The binder covers one face of the β-sheet of bacterial small ribosomal subunit protein uS11, together with a loop at the sheet's edge and parts of the neighbouring helices. Aromatic and small polar side chains line this surface, and lysines ring it.

Target sequence: MTDKAQKSKLGKVYISASFNNTLVTVTNDKGDAISWGSSGSVGFKGTRKSTPFAATTAVEKVIKKAKENGVEEVEIYVKGPGPGRDAALRAIRASGVRISQIADVTPMPHNGPRPKKKRRV

Starting binder, a 119-residue nanobody: QWQLVESGGGLVQAGGSLRLSCTASGFTFSRAAFGWYRQTAGNEREWVAFISANGDTEYADSVKGRFTISRDNAKNTVYLQMNSLKPEDTAVYYCAAIVVRNGYNNQYWGQGTPVTVSS

A model of the two together, with the target as the first chain:
Amino acid sequence: MTDKAQKSKLGKVYISASFNNTLVTVTNDKGDAISWGSSGSVGFKGTRKSTPFAATTAVEKVIKKAKENGVEEVEIYVKGPGPGRDAALRAIRASGVRISQIADVTPMPHNGPRPKKKRRV
Amino acid sequence: QWQLVESGGGLVQAGGSLRLSCTASGFTFSRAAFGWYRQTAGNEREWVAFISANGDTEYADSVKGRFTISRDNAKNTVYLQMNSLKPEDTAVYYCAAIVVRNGYNNQYWGQGTPVTVSS
């Protein structure tokens, strides 16, 4: 990293896709939160905030700002099962930033509840 | 443990000014981003302003040019300066912190401070 206000080329994108909203945060490689957006911050309300289109719009805003701050490559951390999850990931791919990693960090047990085993097929 | 406490709300005439404060504790303030939201009765919370850890700001269109978000990392405090207030700015105002912790982005809320703008 350079020794002044030079922007980091590496960023981390955090996506929380709940049933009600899609929240997107970008940090630099030091963990400083540099860009943020949600379905609500781009003007969607009610159940429309949970749509794939709302998530796409929020990501486009957040990634545009991150690119203005010098971000060229990202690690992605995604949590939650919400309907905006895949749309958010697709919008990041379409933005032109390089993606070095995608990790699902959903706190709900994937292999413990229910499901799992239970859904366990 | 995170704690956010808003203050500075009250009654003000249209055209007047008010400054809200949000004091944060229990985390590394300088790495967090902050936002102000507001809520009127019967409606969802509406985003108002955002400030990054780097001090970059963004505003909702309805408040651009009238509201200014700022931060003082030494005092662990975020401010919202509200000028040229209108009756439609009447709401409960909430401070929110956006923090990445254990690989998640989390949003933490204060209890809110009410603002009433009389016509």

All structures and outcomes here are model predictions, not experimental results. Numbering is sequential along each chain and follows no antibody scheme.

At the start, the binder's CDR1 and CDR2 meet target residues K30 to W36, its framework Y37 and W47 rest against target W36, and its CDR3 lies across target Y14, L23 and T25. Each variant is made from, and compared with, the best design so far, called the parent sequence.

## Variant 1: Y104G and N105L

Should the binder carry Y104G and N105L, its predicted affinity holds roughly steady. G104 gives up the tyrosine's packing against target K79, V105 and P107. L105 loses the asparagine's hydrogen bonds to target Y14, S16, L23 and T25, but lies against Y14 and L23 and bonds to K79 through its backbone, which may compensate. Neither change is kept.

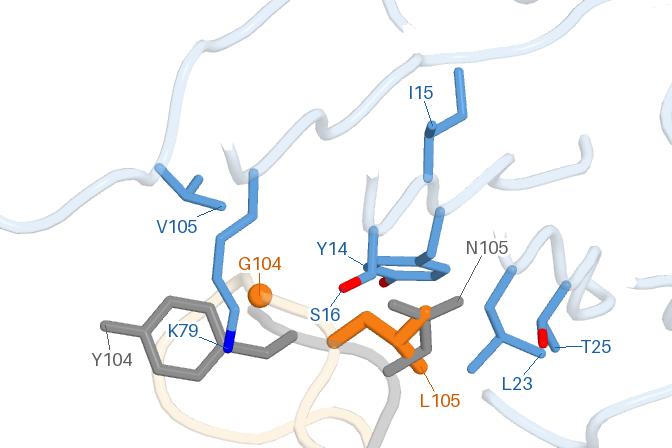
Y104G and N105L near target Y14, L23, K79 and V105, with old side chains gray, new ones orange and target residues blue. Only one of the repeated predictions is pictured each time, with dashes for its possible hydrogen bonds; the text counts only contacts that most of the models share.

## Variant 2: R31N and S52W

For R31N with S52W, predicted binding is lower. In the parent sequence, R31 of CDR1 forms a salt bridge with target D32, and S52 of CDR2 sits against target I34. The variant has no reliable placement, so lost charge pairing and crowding by tryptophan are only possible explanations.

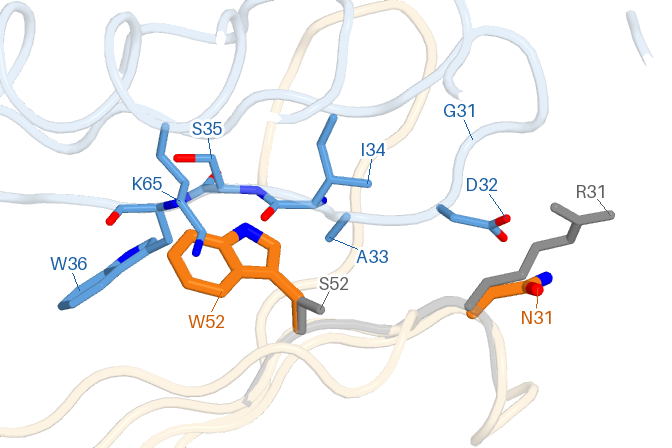
R31N and S52W laid onto the parent's pose, near target D32, I34 and W36.

## Variant 3: E58D and Y104F

Compared with the parent sequence, E58D and Y104F produce about equivalent computed binding. Binder E58 pairs with target K61, while Y104 contacts target K79, V105 and P107. Retaining the charge and the ring may be enough, although the variant's geometry is uncertain. The parent sequence stays.

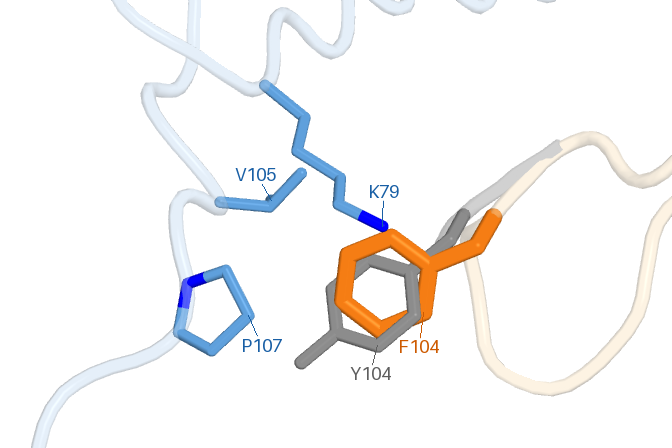
Y104F beside target K79, V105 and P107.

## Variant 4: A53D and N105Q

With A53D and N105Q, the modelled grip on the target is looser than before. Binder A53 lies against target D32, so aspartate could bring like charges together. Glutamine lengthens a CDR3 side chain already hydrogen-bonded to the sheet. No dependable structure emerges, and the two effects cannot be separated.

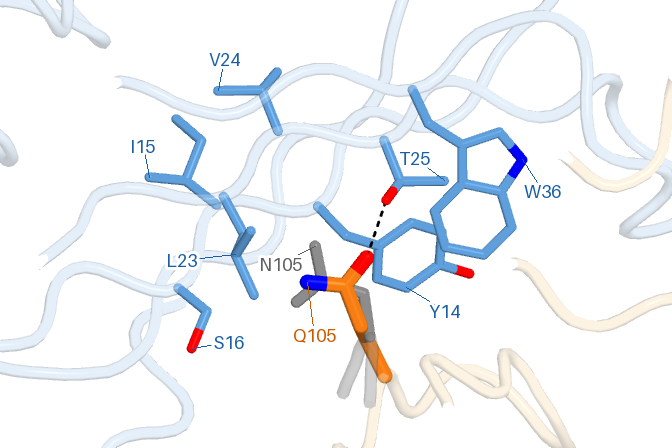
N105Q among target Y14, S16, L23 and T25.

## Variant 5: D56E and E58Q

Engineered into the parent sequence, D56E and E58Q loosen predicted binding. In CDR2, D56 only grazes target K65 and N69, whereas E58 forms the salt bridge to K61. The new contacts are unresolved, but since variant 3 tolerates aspartate at 58, losing the negative charge is a reasonable suspect.

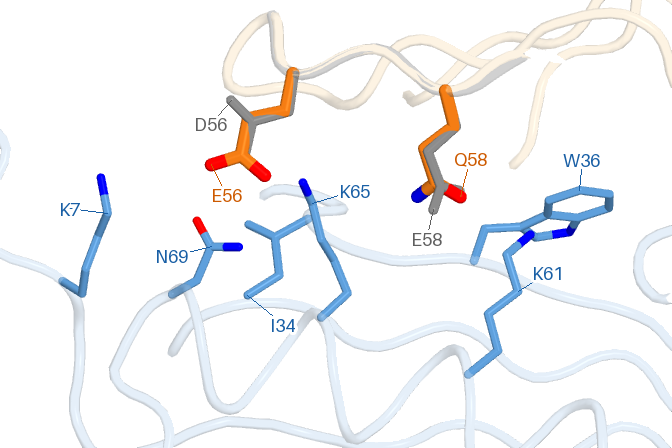
D56E and E58Q superimposed on the parent's pose, near target K61, K65 and N69.

## Variant 6: R31K and G103Y

After R31K and G103Y, the interface is predicted to be far more stable. K31 preserves the arginine's salt bridge to target D32 and its hydrogen bonds to the backbone of target K30 and A33. In CDR3, Y103 settles against target Y77, which glycine hardly reaches. This aromatic packing is the likelier source of the gain, though neither change is tested alone. Both enter the parent sequence.

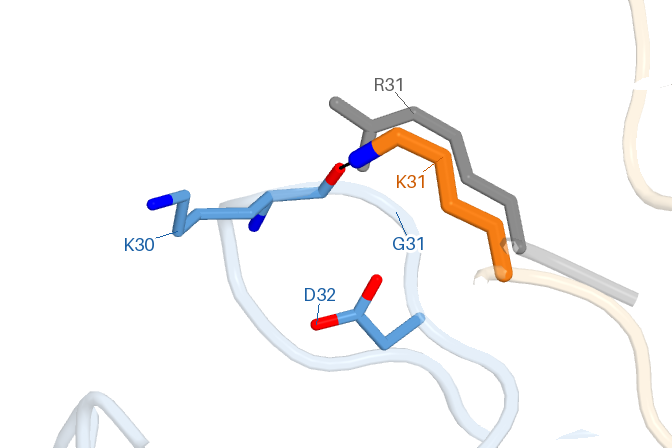
R31K beside target K30, G31 and D32.

## Variant 7: V100W and N105M

Should the binder carry V100W and N105M, its expected affinity falls sharply. In CDR3, V100 rests on target Y14 and T27, and N105 hydrogen-bonds to the sheet nearby. Tryptophan may be too bulky, and methionine cannot replace the amide's bonds, but there is no trustworthy pose to confirm either idea.

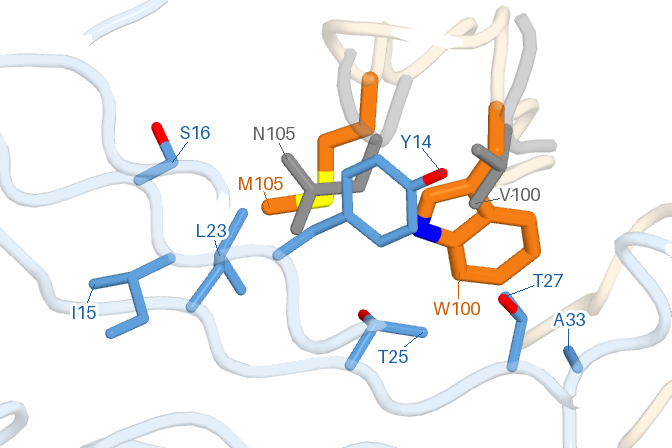
V100W and N105M near target Y14, S16, T25 and T27.

## Variant 8: S30T and V100L

For S30T with V100L, computed binding is much lower. Binder S30 only brushes target D32, while V100 sits on target Y14 and T27. Leucine branches further out than valine and might fit poorly. The variant cannot be placed reliably, and the old contacts do not explain so large a loss.

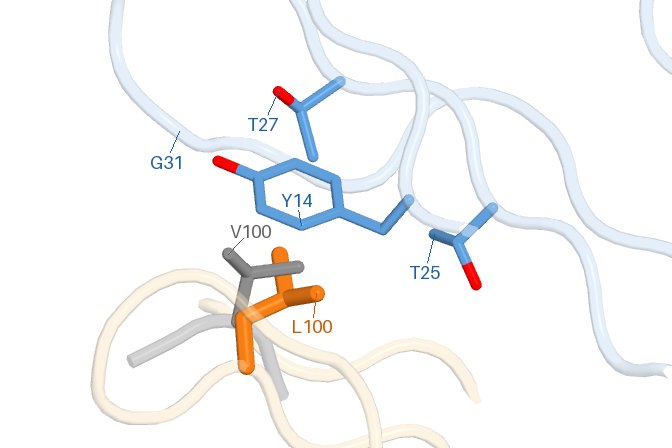
V100L beside target Y14, T25 and T27.

## Variant 9: K31W and Y103I

Relative to the parent sequence, K31W and Y103I produce far looser predicted binding. Tryptophan removes the charge that pairs with target D32, and isoleucine removes the ring lying on target Y77. Either loss could matter, and where the new side chains settle is unclear.

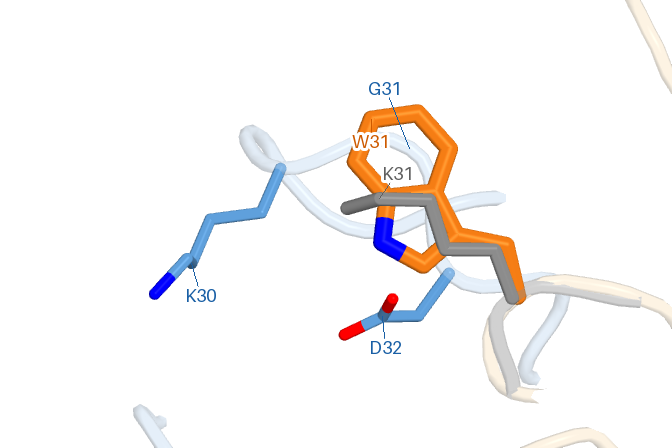
K31W laid onto the parent's pose, beside target K30, G31 and D32.

## Variant 10: N54I and Y104V

With N54I and Y104V, the modelled grip is tighter than before. Position 54 in CDR2 trades a hydrogen bond to target N69 for packing against D32 and I34. V104 still meets target K79 but loses the tyrosine's contacts with V105. Elsewhere, binder N105 gains a bond to the backbone of target S16, and binder V100 leaves target T27. Covering the hydrophobic I34 may outweigh the losses. Both changes are carried forward.

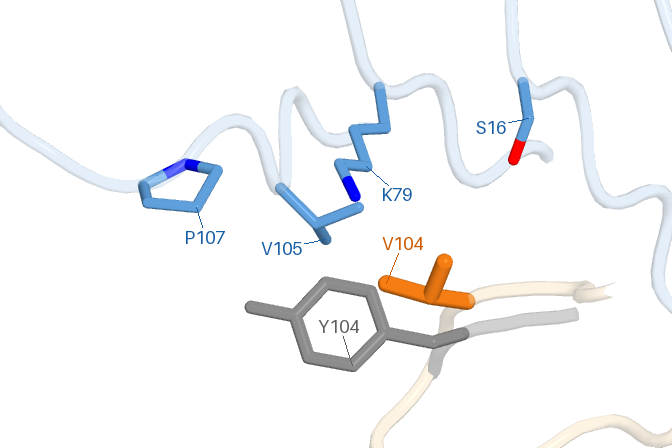
Y104V near target S16, K79, V105 and P107.

## Variant 11: A53S and N105Q

Introduced into the parent sequence, A53S and N105Q greatly loosen predicted binding. S53 keeps the alanine's contacts and adds a hydrogen bond to the backbone of target A33. Q105 still bonds to the side chains of target S16 and T25, but no longer to the backbone of Y14, S16 and L23. That loss may contribute, though a cost from serine cannot be excluded.

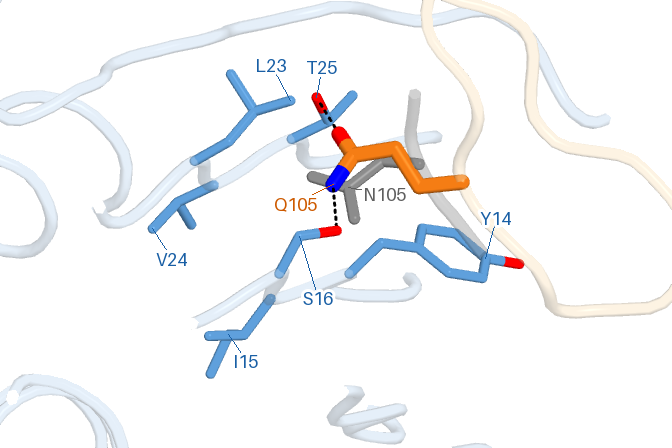
N105Q against target Y14, S16, L23 and T25.

## Variant 12: A53K and I54T

After A53K and I54T, the computed interface is far less stable. These CDR2 positions normally fit against target D32, A33 and I34. Lysine might be too long despite the nearby negative charge, and threonine offers less hydrophobic surface than isoleucine. Both readings are tentative, as the binder finds no convincing position.

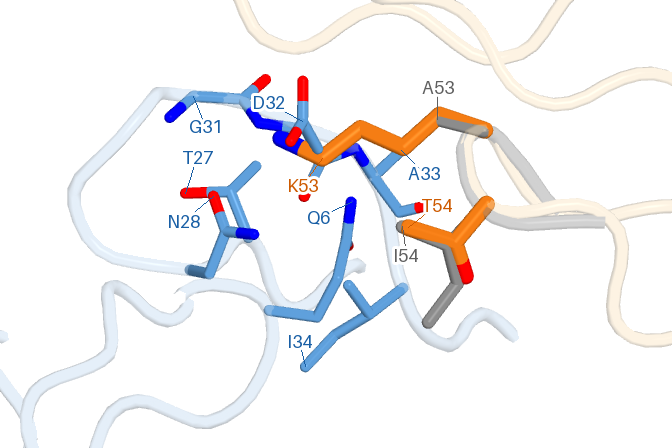
A53K and I54T superimposed on the parent's pose, near target D32, A33 and I34.

## Variant 13: A32L and A33M

Should the binder carry A32L and A33M in CDR1, its predicted affinity falls. L32, like alanine, scarcely reaches target A33. M33 gains packing against target I34, S35 and W36, and binder Q107 also meets W36. The added contacts do not account for the decline.

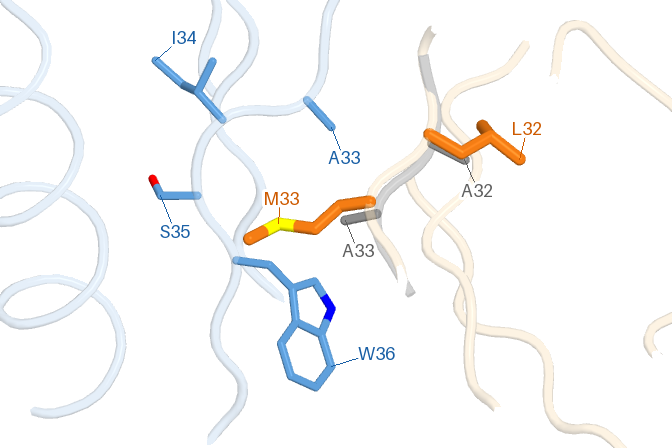
Binder changes A32L and A33M beside target A33, I34, S35 and W36.

## Variant 14: F34M and V100M

For F34M with V100M, predicted binding is higher. Binder position 34 makes no persistent target contact before or after. M100 extends the valine's packing from target Y14 to T25 and T27, and binder W47 regains target W36 and S41. A flexible, unbranched chain may suit this patch better than leucine or tryptophan, although F34M could help indirectly. Both changes join the parent sequence.

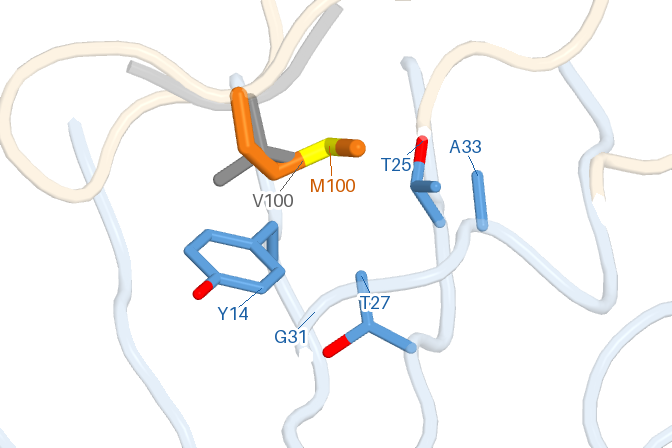
V100M over target Y14, T25 and T27.

## Variant 15: A53S and N105D

Compared with the parent sequence, A53S and N105D produce much looser modelled binding. Aspartate lacks the hydrogen-bond donor that N105 probably offers to the backbone of target Y14 and L23. However, A53S, next to target D32, is shared with variant 11 and could contribute to both losses. The new arrangement is too uncertain to interpret.

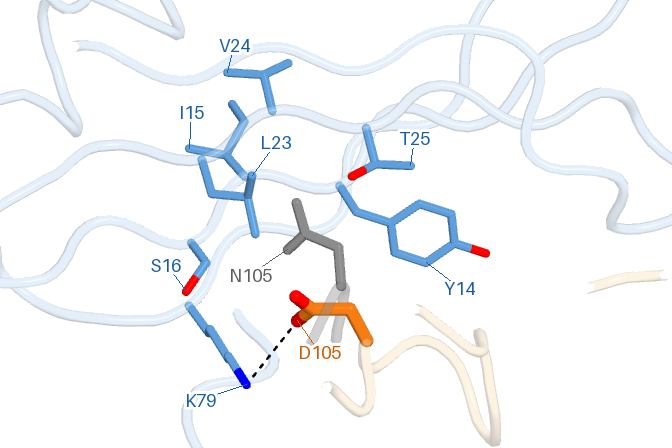
N105D near target Y14, S16, L23 and T25.

## Variant 16: F50Y and N105Q

With F50Y and N105Q, the predicted grip is about as tight as before. In CDR2, Y50 keeps a ring against target W36 and adds a hydrogen bond to its backbone. Q105 here retains the bonds to target Y14, S16, L23 and T25. Glutamine therefore seems tolerable, which points toward position 53 in variants 4 and 11, unless Y50 masks a cost. Neither change is kept.

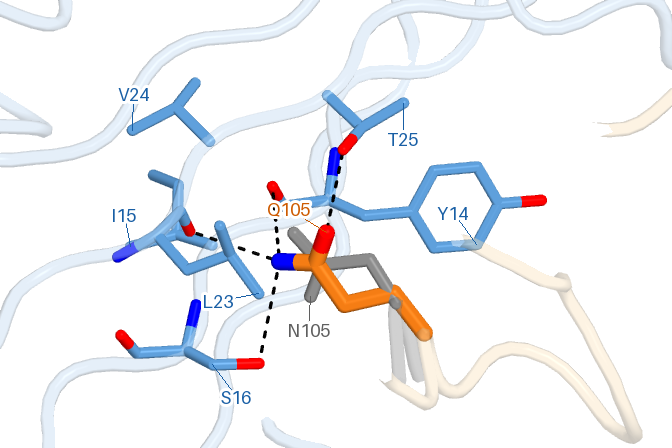
N105Q beside target Y14, S16, L23 and T25.

## Variant 17: K31R and N105L

Built into the parent sequence, K31R and N105L loosen computed binding. R31 retains the lysine's contacts. L105 lies against target Y14, L23 and V24 without the asparagine's hydrogen bonds, while binder I98 and M100 lose target L23 and T27, respectively. Leucine is tolerated in variant 1, so any cost appears to depend on its neighbours, and arginine may also play a part.

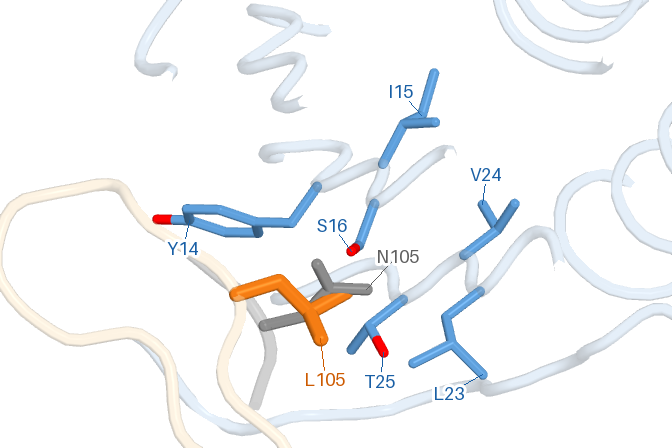
N105L among target Y14, L23, V24 and T25.

## Variant 18: M100G and V104K

After M100G and V104K, the modelled interface is much less stable. Glycine gives up the packing across target Y14, T25 and T27. K104 makes only glancing contact with target K79, perhaps because like charges repel. Binder I98 also loses target L23, and N105 its bond to target S16, suggesting a wider disturbance of CDR3.

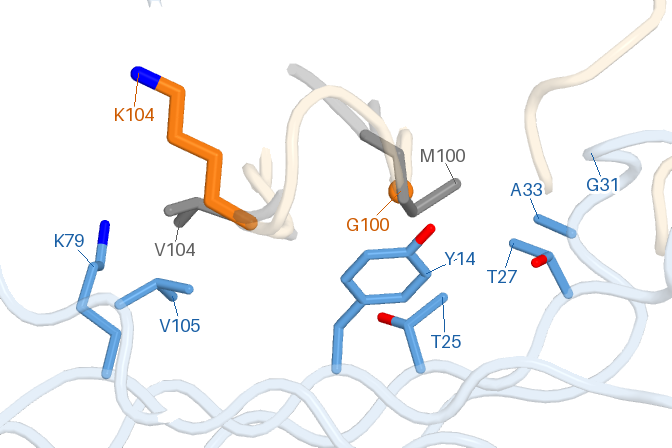
M100G and V104K near target Y14, T25, T27 and K79.

## Variant 19: S30G and I98E

Should the binder carry S30G and I98E, its expected affinity falls. Position 30 stays at the margin, near target D32. In CDR3, E98 still contacts target W36 and adds a hydrogen bond to it, but loses the isoleucine's packing with L23 and T25. Binder N105 also stops packing against L23. A charge probably suits this largely nonpolar patch poorly.

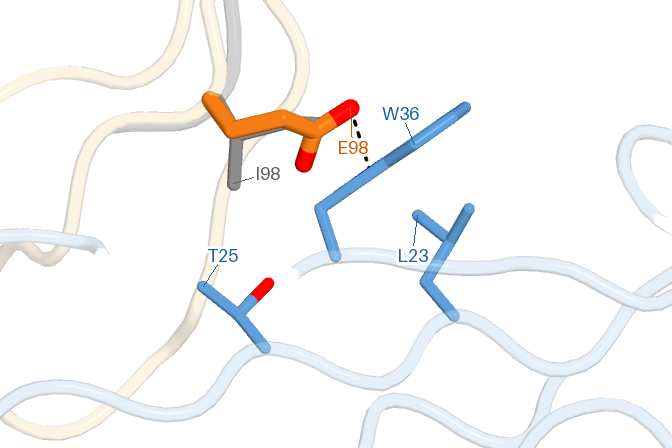
I98E beside target L23, T25 and W36.

## What the target wants

The best design is variant 14, predicted to bind far better than the start. It carries R31K, F34M, N54I, V100M, G103Y and Y104V.

Final sequence: QWQLVESGGGLVQAGGSLRLSCTASGFTFSKAAMGWYRQTAGNEREWVAFISAIGDTEYADSVKGRFTISRDNAKNTVYLQMNSLKPEDTAVYYCAAIVMRNYVNNQYWGQGTPVTVSS

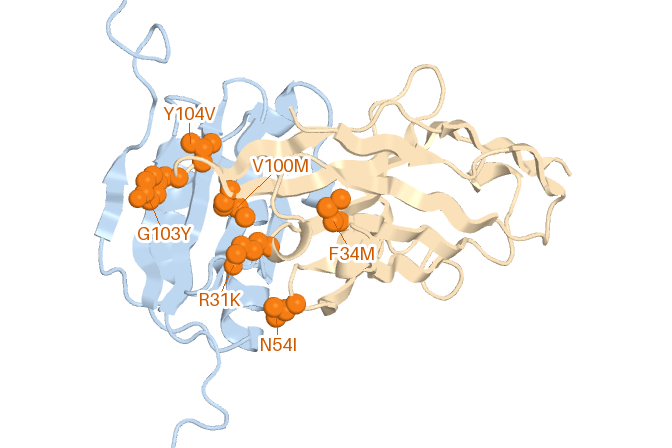
The final complex, with the target pale blue, the binder pale orange and side chains that differ from the start as orange spheres.

Because the changes come in pairs, preferences at single positions remain inferences. Across the sheet, the predictions favor a mostly hydrophobic CDR3: I98 on target L23, T25 and W36, a flexible M100 on Y14, T25 and T27, and an aromatic Y103 on Y77. A neutral amide at binder position 105 supplies hydrogen bonds to the strands. Position 104 accepts several uncharged residues.

Along the edge, they favor a positive residue at binder position 31 facing target D32, a small alanine at 53, a hydrophobic residue at 54 on target I34, and an acid at 58 for target K61. Binder Y37, W47 and F50 surround target W36, and E44 pairs with target K49, though the framework positions are untested.

The predictions argue against replacing binder A53, removing the charge at 31 or 58, adding charge at 98, 104 or 105, adding bulk at 32, 33 or 52, and placing glycine, leucine or tryptophan at 100.